# Nanobody mutants against an ArsR family transcriptional regulator

The target was an ArsR family transcriptional regulator from a Deltaproteobacteria bacterium.

Target sequence: MAELDRGEIAEILRVIGHPIRLRILELLLEDDACVKNIWSCLDIPQAKASQHLAILRNKGIVSARREGTMMRYWVSDPRIKGVLNALGLTGR

Starting nanobody, numbered sequentially along the chain: QVQLVESGGGLVQAGGSLRLSCAASGRTDSVYLYGWFRQAPGKERESVAAILWRTGITHYADSVKGRFTISRDNSKNTVYLQMNSLKPEDTAVYYCAARARYESGPGLSRRYWGQGTQVTVSS

Structure prediction before any mutation:
Amino acid sequence: MAELDRGEIAEILRVIGHPIRLRILELLLEDDACVKNIWSCLDIPQAKASQHLAILRNKGIVSARREGTMMRYWVSDPRIKGVLNALGLTGR
Amino acid sequence: QVQLVESGGGLVQAGGSLRLSCAASGRTDSVYLYGWFRQAPGKERESVAAILWRTGITHYADSVKGRFTISRDNSKNTVYLQMNSLKPEDTAVYYCAARARYESGPGLSRRYWGQGTQVTVSS
Repeated sequence: MAELDRGEIAEILRVIGHPIRLRILELLLEDDACVKNIWSCLDIPQAKASQHLAILRNKGIVSARREGTMMRYWVSDPRIKGVLNALGLTGR
Repeated sequence: QVQLVESGGGLVQAGGSLRLSCAASGRTDSVYLYGWFRQAPGKERESVAAILWRTGITHYADSVKGRFTISRDNSKNTVYLQMNSLKPEDTAVYYCAARARYESGPGLSRRYWGQGTQVTVSS
């Protein structure tokens, strides 16, 4: 069995443990039409969304790519989907 | 708390058009985002289009951009999906969805789903 780094896992949980960051992750996982316009789909200011996205990107939880004048975001840590599903935030 | 009822699905020839409707009822005052999703057999459900209720701003998946248009009628609490230039690849069950704010928690939301309506595009 692969050995888990509990320190890394604890940091991931700490970082995603914010209501806005959870909503961002929910949208990225389930609302693909919103992945270039997360702040709009959350109805929050772009600057606030950008701050939280930067936190998620810095920890490798979310990745981004420029597409024209827009940034496309996606969840890049494969463990996130399972965590949110277990918490009832995704997967319905 | 929120009920969503889709209509307008059916069988259409490739290149044709269909218009889906989603009537929302219940406690719709907390809904801030409506969307359309679709799920083809053996595939994961995917987001197709979204509309922000307060502003009317719309978003689309790349695969449907330019062919599909999401819109709303505030007076009827109804969301529409106009589907033009339909392709066999658009064949799927289409679902209306809504996100509503939790009453007690800023930054949290709840998602509601309709039962779905079948769209079949024949060649």

All structures and effects on binding here came from a prediction model's assessment of the interface, and none was measured.

## 1. Y32F/L52Y/I57T/R101T

The Y32F/L52Y/I57T/R101T mutant was predicted to bind far worse than the starting design and could not be placed reliably. Phe32 lacked the hydroxyl of Tyr32, a hydrogen-bond partner of target Arg23, and Thr101 could not replace Arg101's salt bridge to target Asp43. Binder Leu52 had also rested against that aspartate, while Ile57 had only grazed target Ser40. The lost polar groups were plausible causes, but neither was isolated.

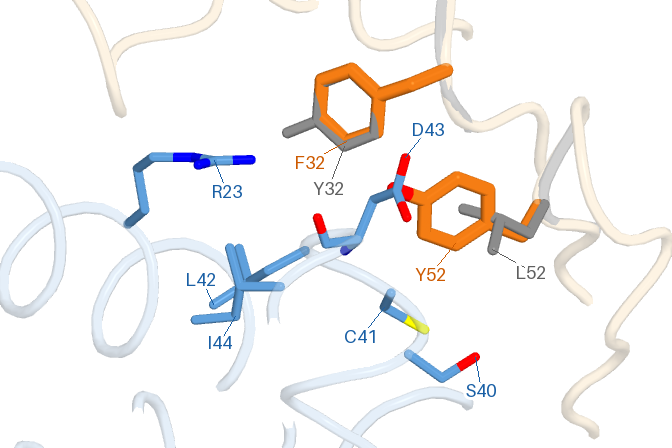
L52Y and Y32F overlaid on the earlier pose near target Arg23, Leu42 and Asp43, with old side chains gray, new ones orange and target residues blue. Dashes in these pictures mark polar contacts in a single prediction; only those that persist from model to model count as bonds in the text.

## 2. Y32W/I57T/R99W/G107E

Y32W/I57T/R99W/G107E was expected to reduce affinity sharply. Binder Arg99 had formed salt bridges with target Glu26, Glu30 and Asp31, which tryptophan could not reproduce. Target Arg23 had hydrogen-bonded to binder Tyr32 and the Gly107 backbone, and both partners became bulkier. No dependable complex emerged to show which change mattered most.

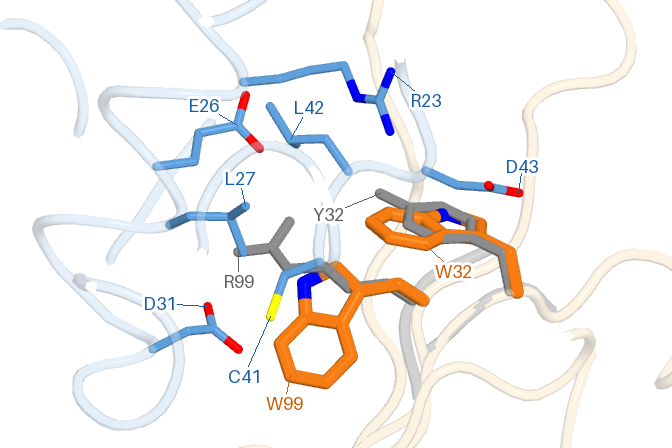
R99W and Y32W overlaid on the earlier pose near target Arg23, Glu26, Asp31 and Leu42.

## 3. R99Y

With R99Y alone, the nanobody was predicted to bind far worse, and its placement became uncertain. Arg99 had lain against target Leu27 while pairing with the acidic cluster of Glu26, Glu30 and Asp31. With the rest of the starting sequence unchanged, the interface apparently depended on that positive charge.

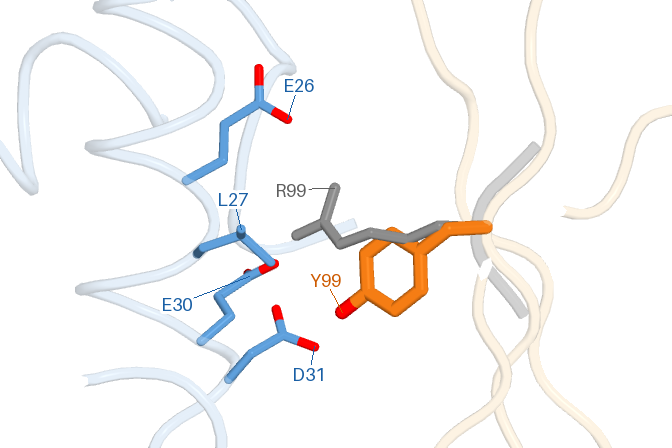
R99Y overlaid on the earlier pose beside target Glu26, Leu27, Glu30 and Asp31.

## 4. L52K/R101K/G107L/L108K

Reduced affinity was expected for L52K/R101K/G107L/L108K. Binder Leu52 and Arg101 had contacted target Asp43, while the Gly107 backbone and, faintly, Leu108 had met target Arg23. The new contacts could not be assigned with confidence. Lys108 may have been repelled by that arginine, or replacing the flexible glycine may have strained the binder's CDR3 loop.

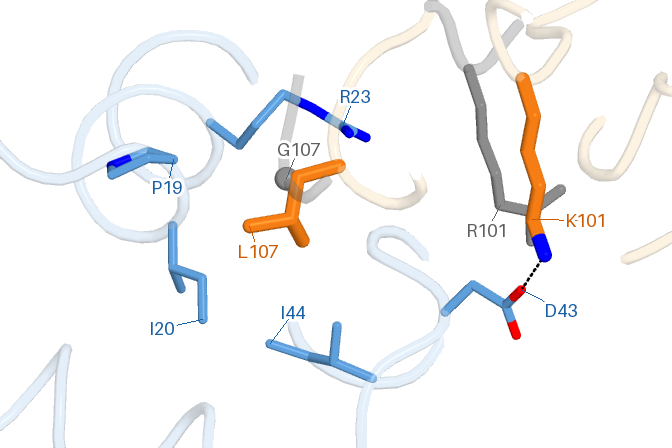
G107L and R101K with target Pro19, Ile20, Arg23 and Asp43.

## 5. L33N

The CDR1 mutant L33N was predicted to bind worse, leaving the starting sequence as the best design so far. Leu33 had sat against target Cys41, whereas the mutant had no trustworthy binding geometry. A polar amide was probably a poor match for the largely nonpolar cysteine side chain.

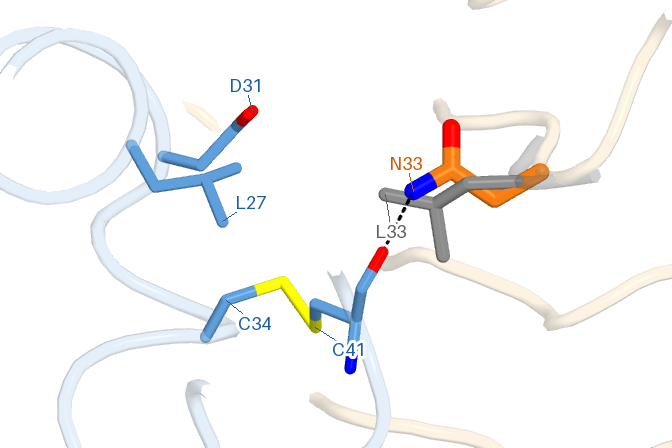
L33N with target Leu27, Asp31, Cys34 and Cys41.

## 6. L33M/L52N/R99Y/P106L

L33M/L52N/R99Y/P106L was expected to enhance affinity and became the best design so far. The longer, flexible Met33 reached target Cys34 as well as Cys41. Where Leu52 had merely leaned on target Asp43, Asn52 hydrogen-bonded to it and to the target's Ser40 backbone. Leu106 brushed target Pro19, as the proline had, and also Ile20. Binder Ser47 exchanged its packing against target Asp32 for a hydrogen bond to that residue's backbone.

Tyr99 gave up the arginine's salt bridges for a hydrogen bond to target Asp31. Because R99Y alone had been very damaging, the accompanying mutations apparently compensated, although their shares could not be separated here.

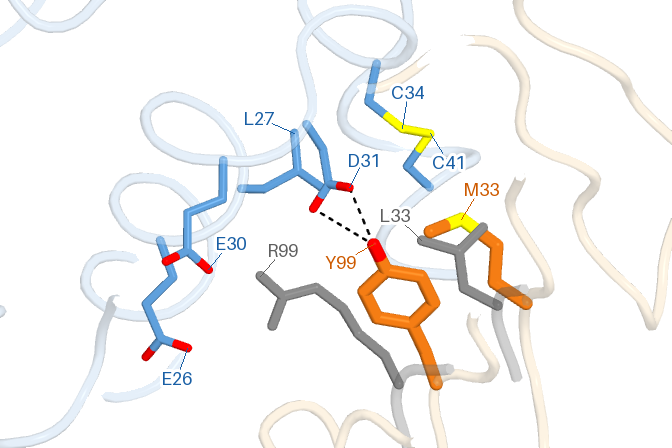
R99Y and L33M with target Glu26, Glu30, Asp31, Cys34 and Cys41.

## 7. M33L/N52L/Y99R/R101Y

The M33L/N52L/Y99R/R101Y mutant was predicted to bind worse than mutant 6. Arg99 recovered its salt bridges, but Leu33 no longer reached target Cys34 and Leu52 lost the asparagine's hydrogen bonds. Tyr101 packed against and hydrogen-bonded to target Arg23, replacing a salt bridge to target Asp43. The losses around that aspartate may have outweighed the gains.

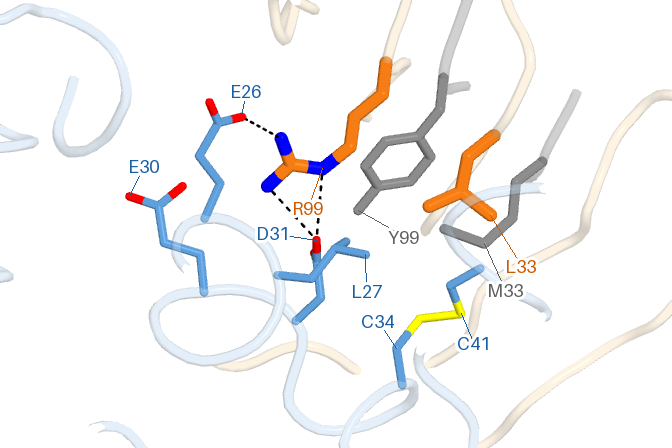
Y99R and M33L with target Glu26, Glu30, Asp31, Cys34 and Cys41.

## 8. A50N

A50N, in CDR2, was expected to reduce affinity. Ala50 had lightly touched target Ala33, Cys34 and Cys41, and Asn50 kept only the first of these. Binder Met33 lost target Cys34, and binder Ser47 and Asn52 lost their hydrogen bonds to the target backbone at Ala33 and Ser40. The larger side chain seemed to push its neighbours out of position.

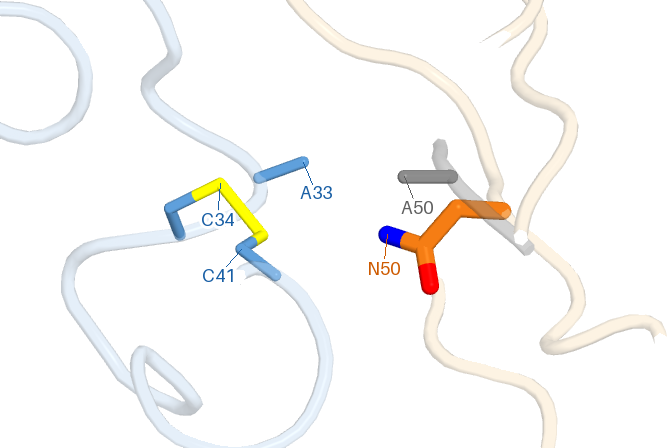
A50N with target Ala33, Cys34 and Cys41.

## 9. A50S/I57M/S109I/R111K

Far worse binding was predicted for A50S/I57M/S109I/R111K, which yielded no convincing complex. Binder Ala50, Ile57 and Ser109 had made only glancing contacts, but Arg111 had paired with target Glu30 and hydrogen-bonded to the target's Arg92 backbone. Lysine kept the charge without the broad guanidinium group that can serve several partners, one possible cause among these changes.

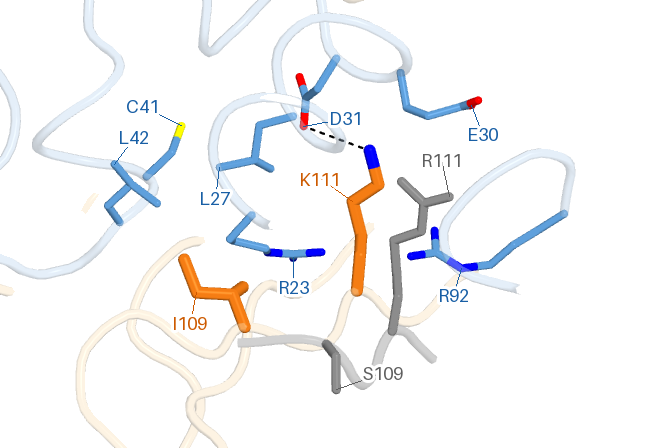
R111K and S109I with target Arg23, Glu30, Asp31 and Arg92.

## 10. Y102L/G105S

Y102L/G105S was expected to enhance affinity greatly, and it replaced mutant 6 as the best design so far. Neither CDR3 position held a steady contact with the target before or after. The only gain was that binder Leu106 settled against target Leu42. The pair may have reshaped or steadied the loop, but the contacts did not explain so large an effect.

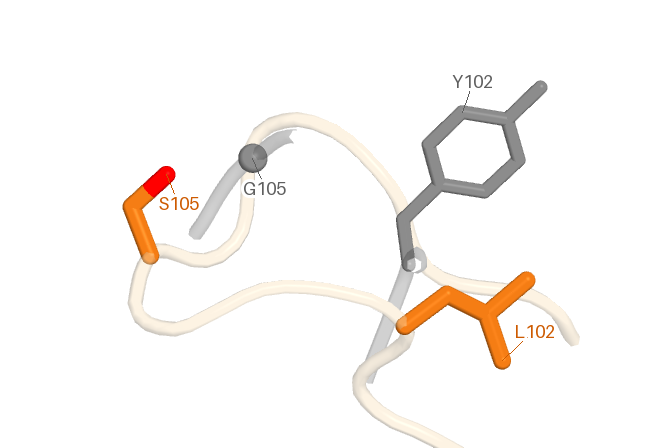
G105S and Y102L, with the old binder overlaid on the new pose and no target residue near enough to draw.

## 11. Y32T/A50V/I57T/L106D

Compared with mutant 10, Y32T/A50V/I57T/L106D was predicted to bind far worse, and its position on the target was unclear. Binder Tyr32 and Leu106 had both engaged target Arg23 and Leu42. Threonine was probably too short to stand in for the ring, and aspartate put a charge where leucine had supplied nonpolar packing. Val50 may also have crowded the target's cysteines.

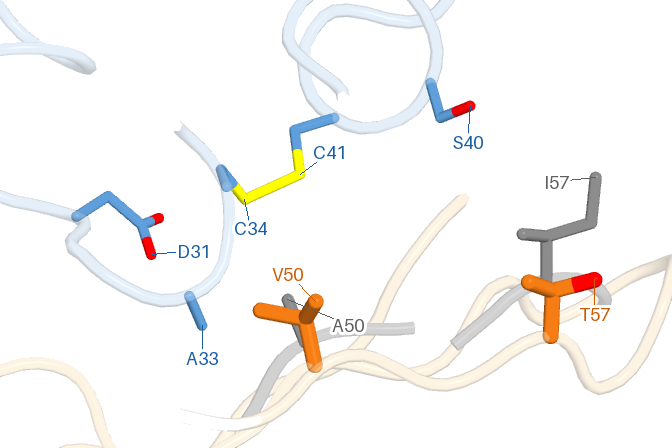
A50V and I57T with target Ala33, Cys34, Ser40 and Cys41.

## 12. N52L

The reversion N52L was expected to reduce affinity substantially. Leu52 rested against target Ser40 but could not keep the hydrogen bonds to its backbone or to target Asp43. Salt bridges from binder Arg54 to target Asp43 and from binder Asp62 to target Arg72 also disappeared. Contacts gained elsewhere did not compensate, suggesting that the asparagine helped to seat CDR2.

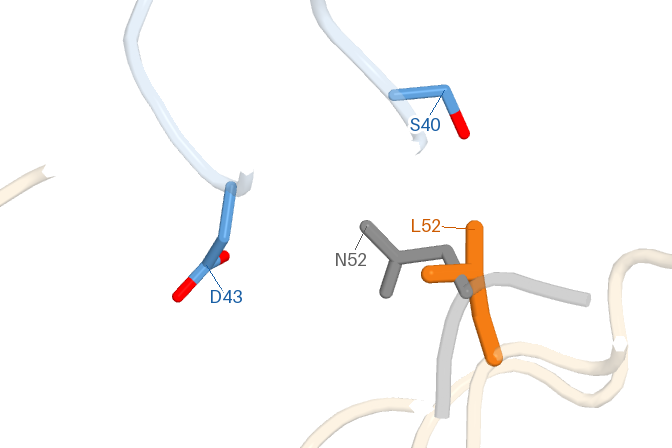
N52L with target Ser40 and Asp43.

## 13. I57T

The I57T mutant was predicted to bind better and was carried forward as the best design so far. Both isoleucine and threonine only skimmed target Ser40, so the contacts offered no explanation. A smaller, more polar residue may have suited the rim of the interface. The result suggested that mutants 1, 2 and 11, which also carried I57T, had suffered from their other mutations.

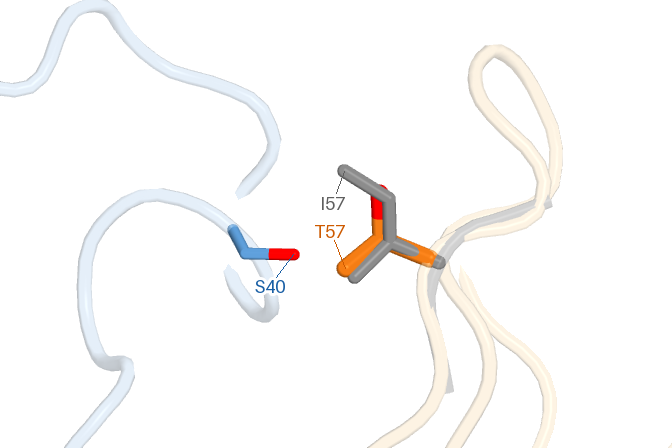
I57T beside target Ser40.

## 14. N52T

N52T left the nanobody predicted to bind far worse than mutant 13. Thr52 made only faint contact with target Ser40 and Cys41, and the asparagine's hydrogen bonds were gone. Binder Ser47 and Arg101 also lost their bonds to the target backbone at Ala33 and Leu42. Polarity alone was apparently insufficient without the reach and geometry of the amide.

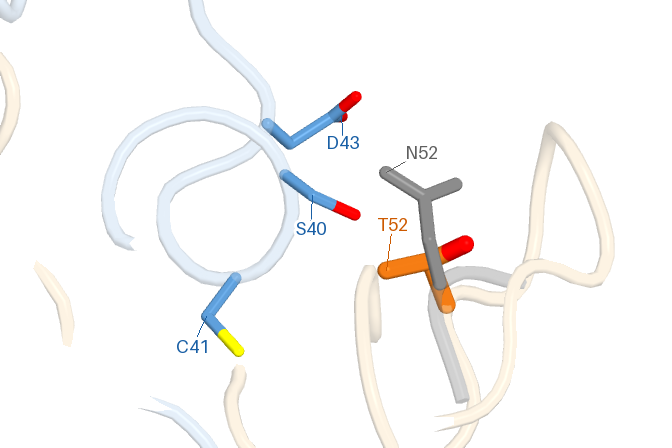
N52T with target Ser40, Cys41 and Asp43.

## 15. L106F

L106F was expected to leave affinity about unchanged and was not kept. Phe106 retained the leucine's packing against target Arg23 and Leu42 and extended it to Ile44. Either hydrophobic side chain seemed to cover this patch adequately, with no clear benefit from the extra contact.

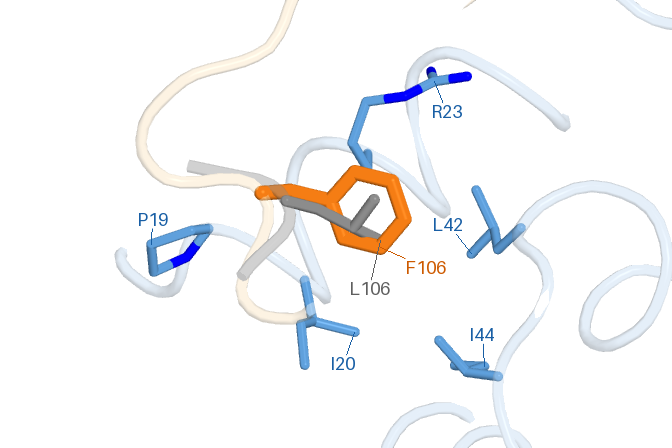
L106F with target Pro19, Ile20, Arg23, Leu42 and Ile44.

## 16. Y32I/N52G

A large reduction in affinity was expected from Y32I/N52G, for which no reliable arrangement was found. Isoleucine could not supply Tyr32's hydrogen bond to target Arg23, and Gly52 had no side chain to reach target Ser40 or Asp43. Given mutants 12 and 14, losing Asn52 might have been enough, so the cost of Y32I remained unknown.

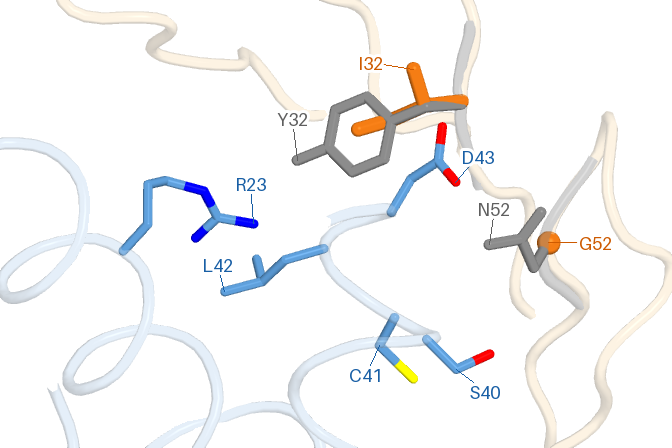
Y32I and N52G overlaid on the earlier pose near target Arg23, Ser40, Leu42 and Asp43.

## 17. R54K

The R54K mutant was predicted to bind worse. Lys54 kept the salt bridge to target Asp43 and no other contact changed, so the contacts did not account for the decline. Arginine's flat guanidinium group may have met the carboxylate with better geometry.

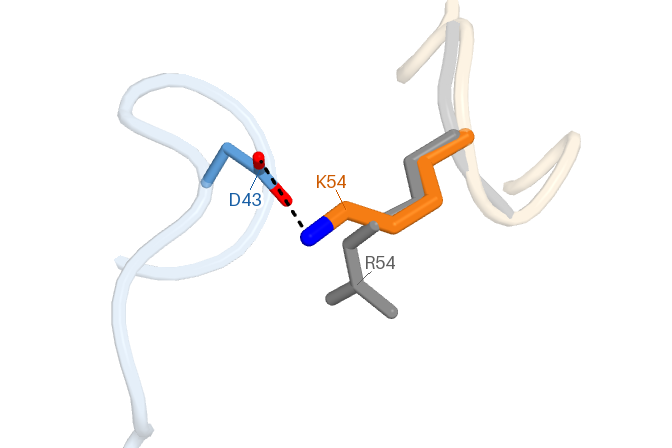
R54K beside target Asp43.

## 18. A50L

A50L was expected to reduce affinity severely, and the mutant could not be positioned with confidence. Ala50's methyl group had already been within touching distance of target Ala33, Cys34 and Cys41. Since both polar asparagine and nonpolar leucine fared poorly here, size was the likeliest constraint.

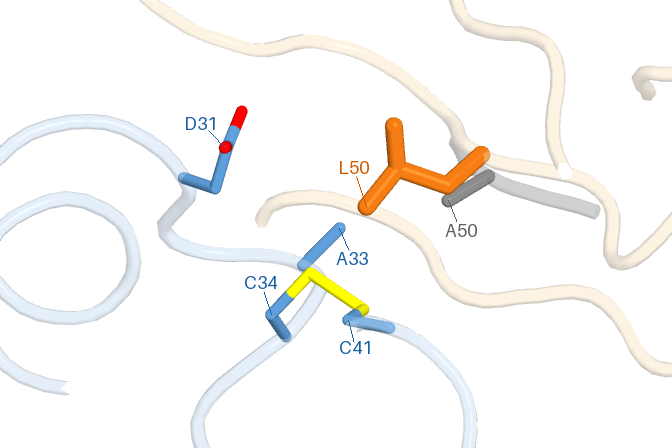
A50L with target Asp31, Ala33, Cys34 and Cys41.

## 19. Y32E

With Y32E, the nanobody was predicted to bind far worse and gave no credible complex. Tyr32 had hydrogen-bonded to target Arg23 while lying against target Leu42 and Asp43. Glutamate could in principle have paired with the arginine, but it lacked the ring's packing surface and may have been repelled by the aspartate.

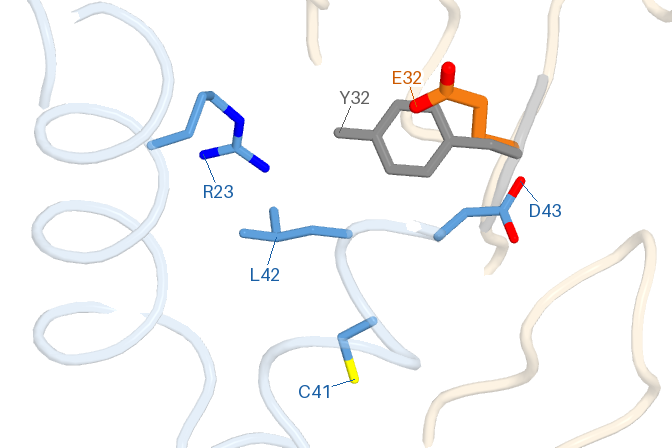
Y32E overlaid on the earlier pose near target Arg23, Cys41, Leu42 and Asp43.

## Final design

Mutant 13 was the best overall, carrying L33M/L52N/I57T/R99Y/Y102L/G105S/P106L. It had a confidently modelled interface and was predicted to bind far better than the starting nanobody.

Final sequence: QVQLVESGGGLVQAGGSLRLSCAASGRTDSVYMYGWFRQAPGKERESVAAINWRTGTTHYADSVKGRFTISRDNSKNTVYLQMNSLKPEDTAVYYCAAYARLESSLGLSRRYWGQGTQVTVSS

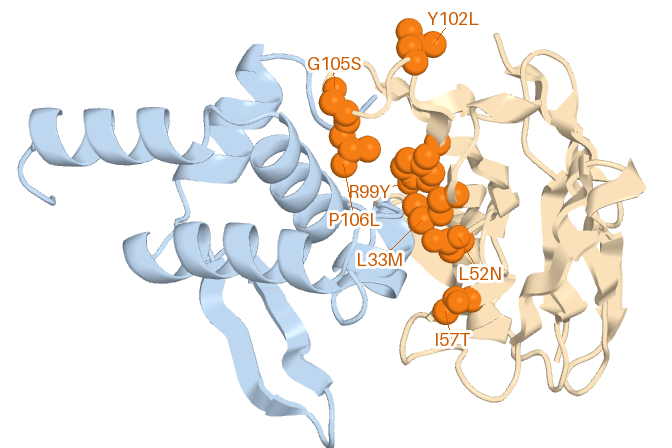
The final complex, with the target pale blue, the binder pale orange and side chains that differ from the start as orange spheres.

## What the predictions favored

Around target Ser40 and Asp43, the predictions favored well-placed hydrogen bonds and positive charge, supplied by binder Asn52, Arg54 and Arg101. The evidence was strongest for Asn52, which neither leucine nor threonine could replace. At target Arg23 and Leu42, they favored binder Tyr32, offering both a ring and a hydroxyl, and a hydrophobic leucine or phenylalanine at 106. Target Cys34 and Cys41 were best matched by a nonpolar residue at binder position 33, methionine in the final design, and a small Ala50.

The target's acidic Glu30 and Asp31 were met by binder Arg111, with Tyr99 bonding to the aspartate. Binder Ser47, His59 and Asp62 contacted the target stretch from Asp31 to Cys41 but were never varied. Binder Thr57 and the Leu102/Ser105 pair were favored despite little or no direct contact.

On the binder, the predictions argued against bulk at 50, asparagine at 33, glutamate at 32, lysine at 54 and giving up Asn52. They also disfavored removing Arg99 without supporting changes elsewhere in the interface.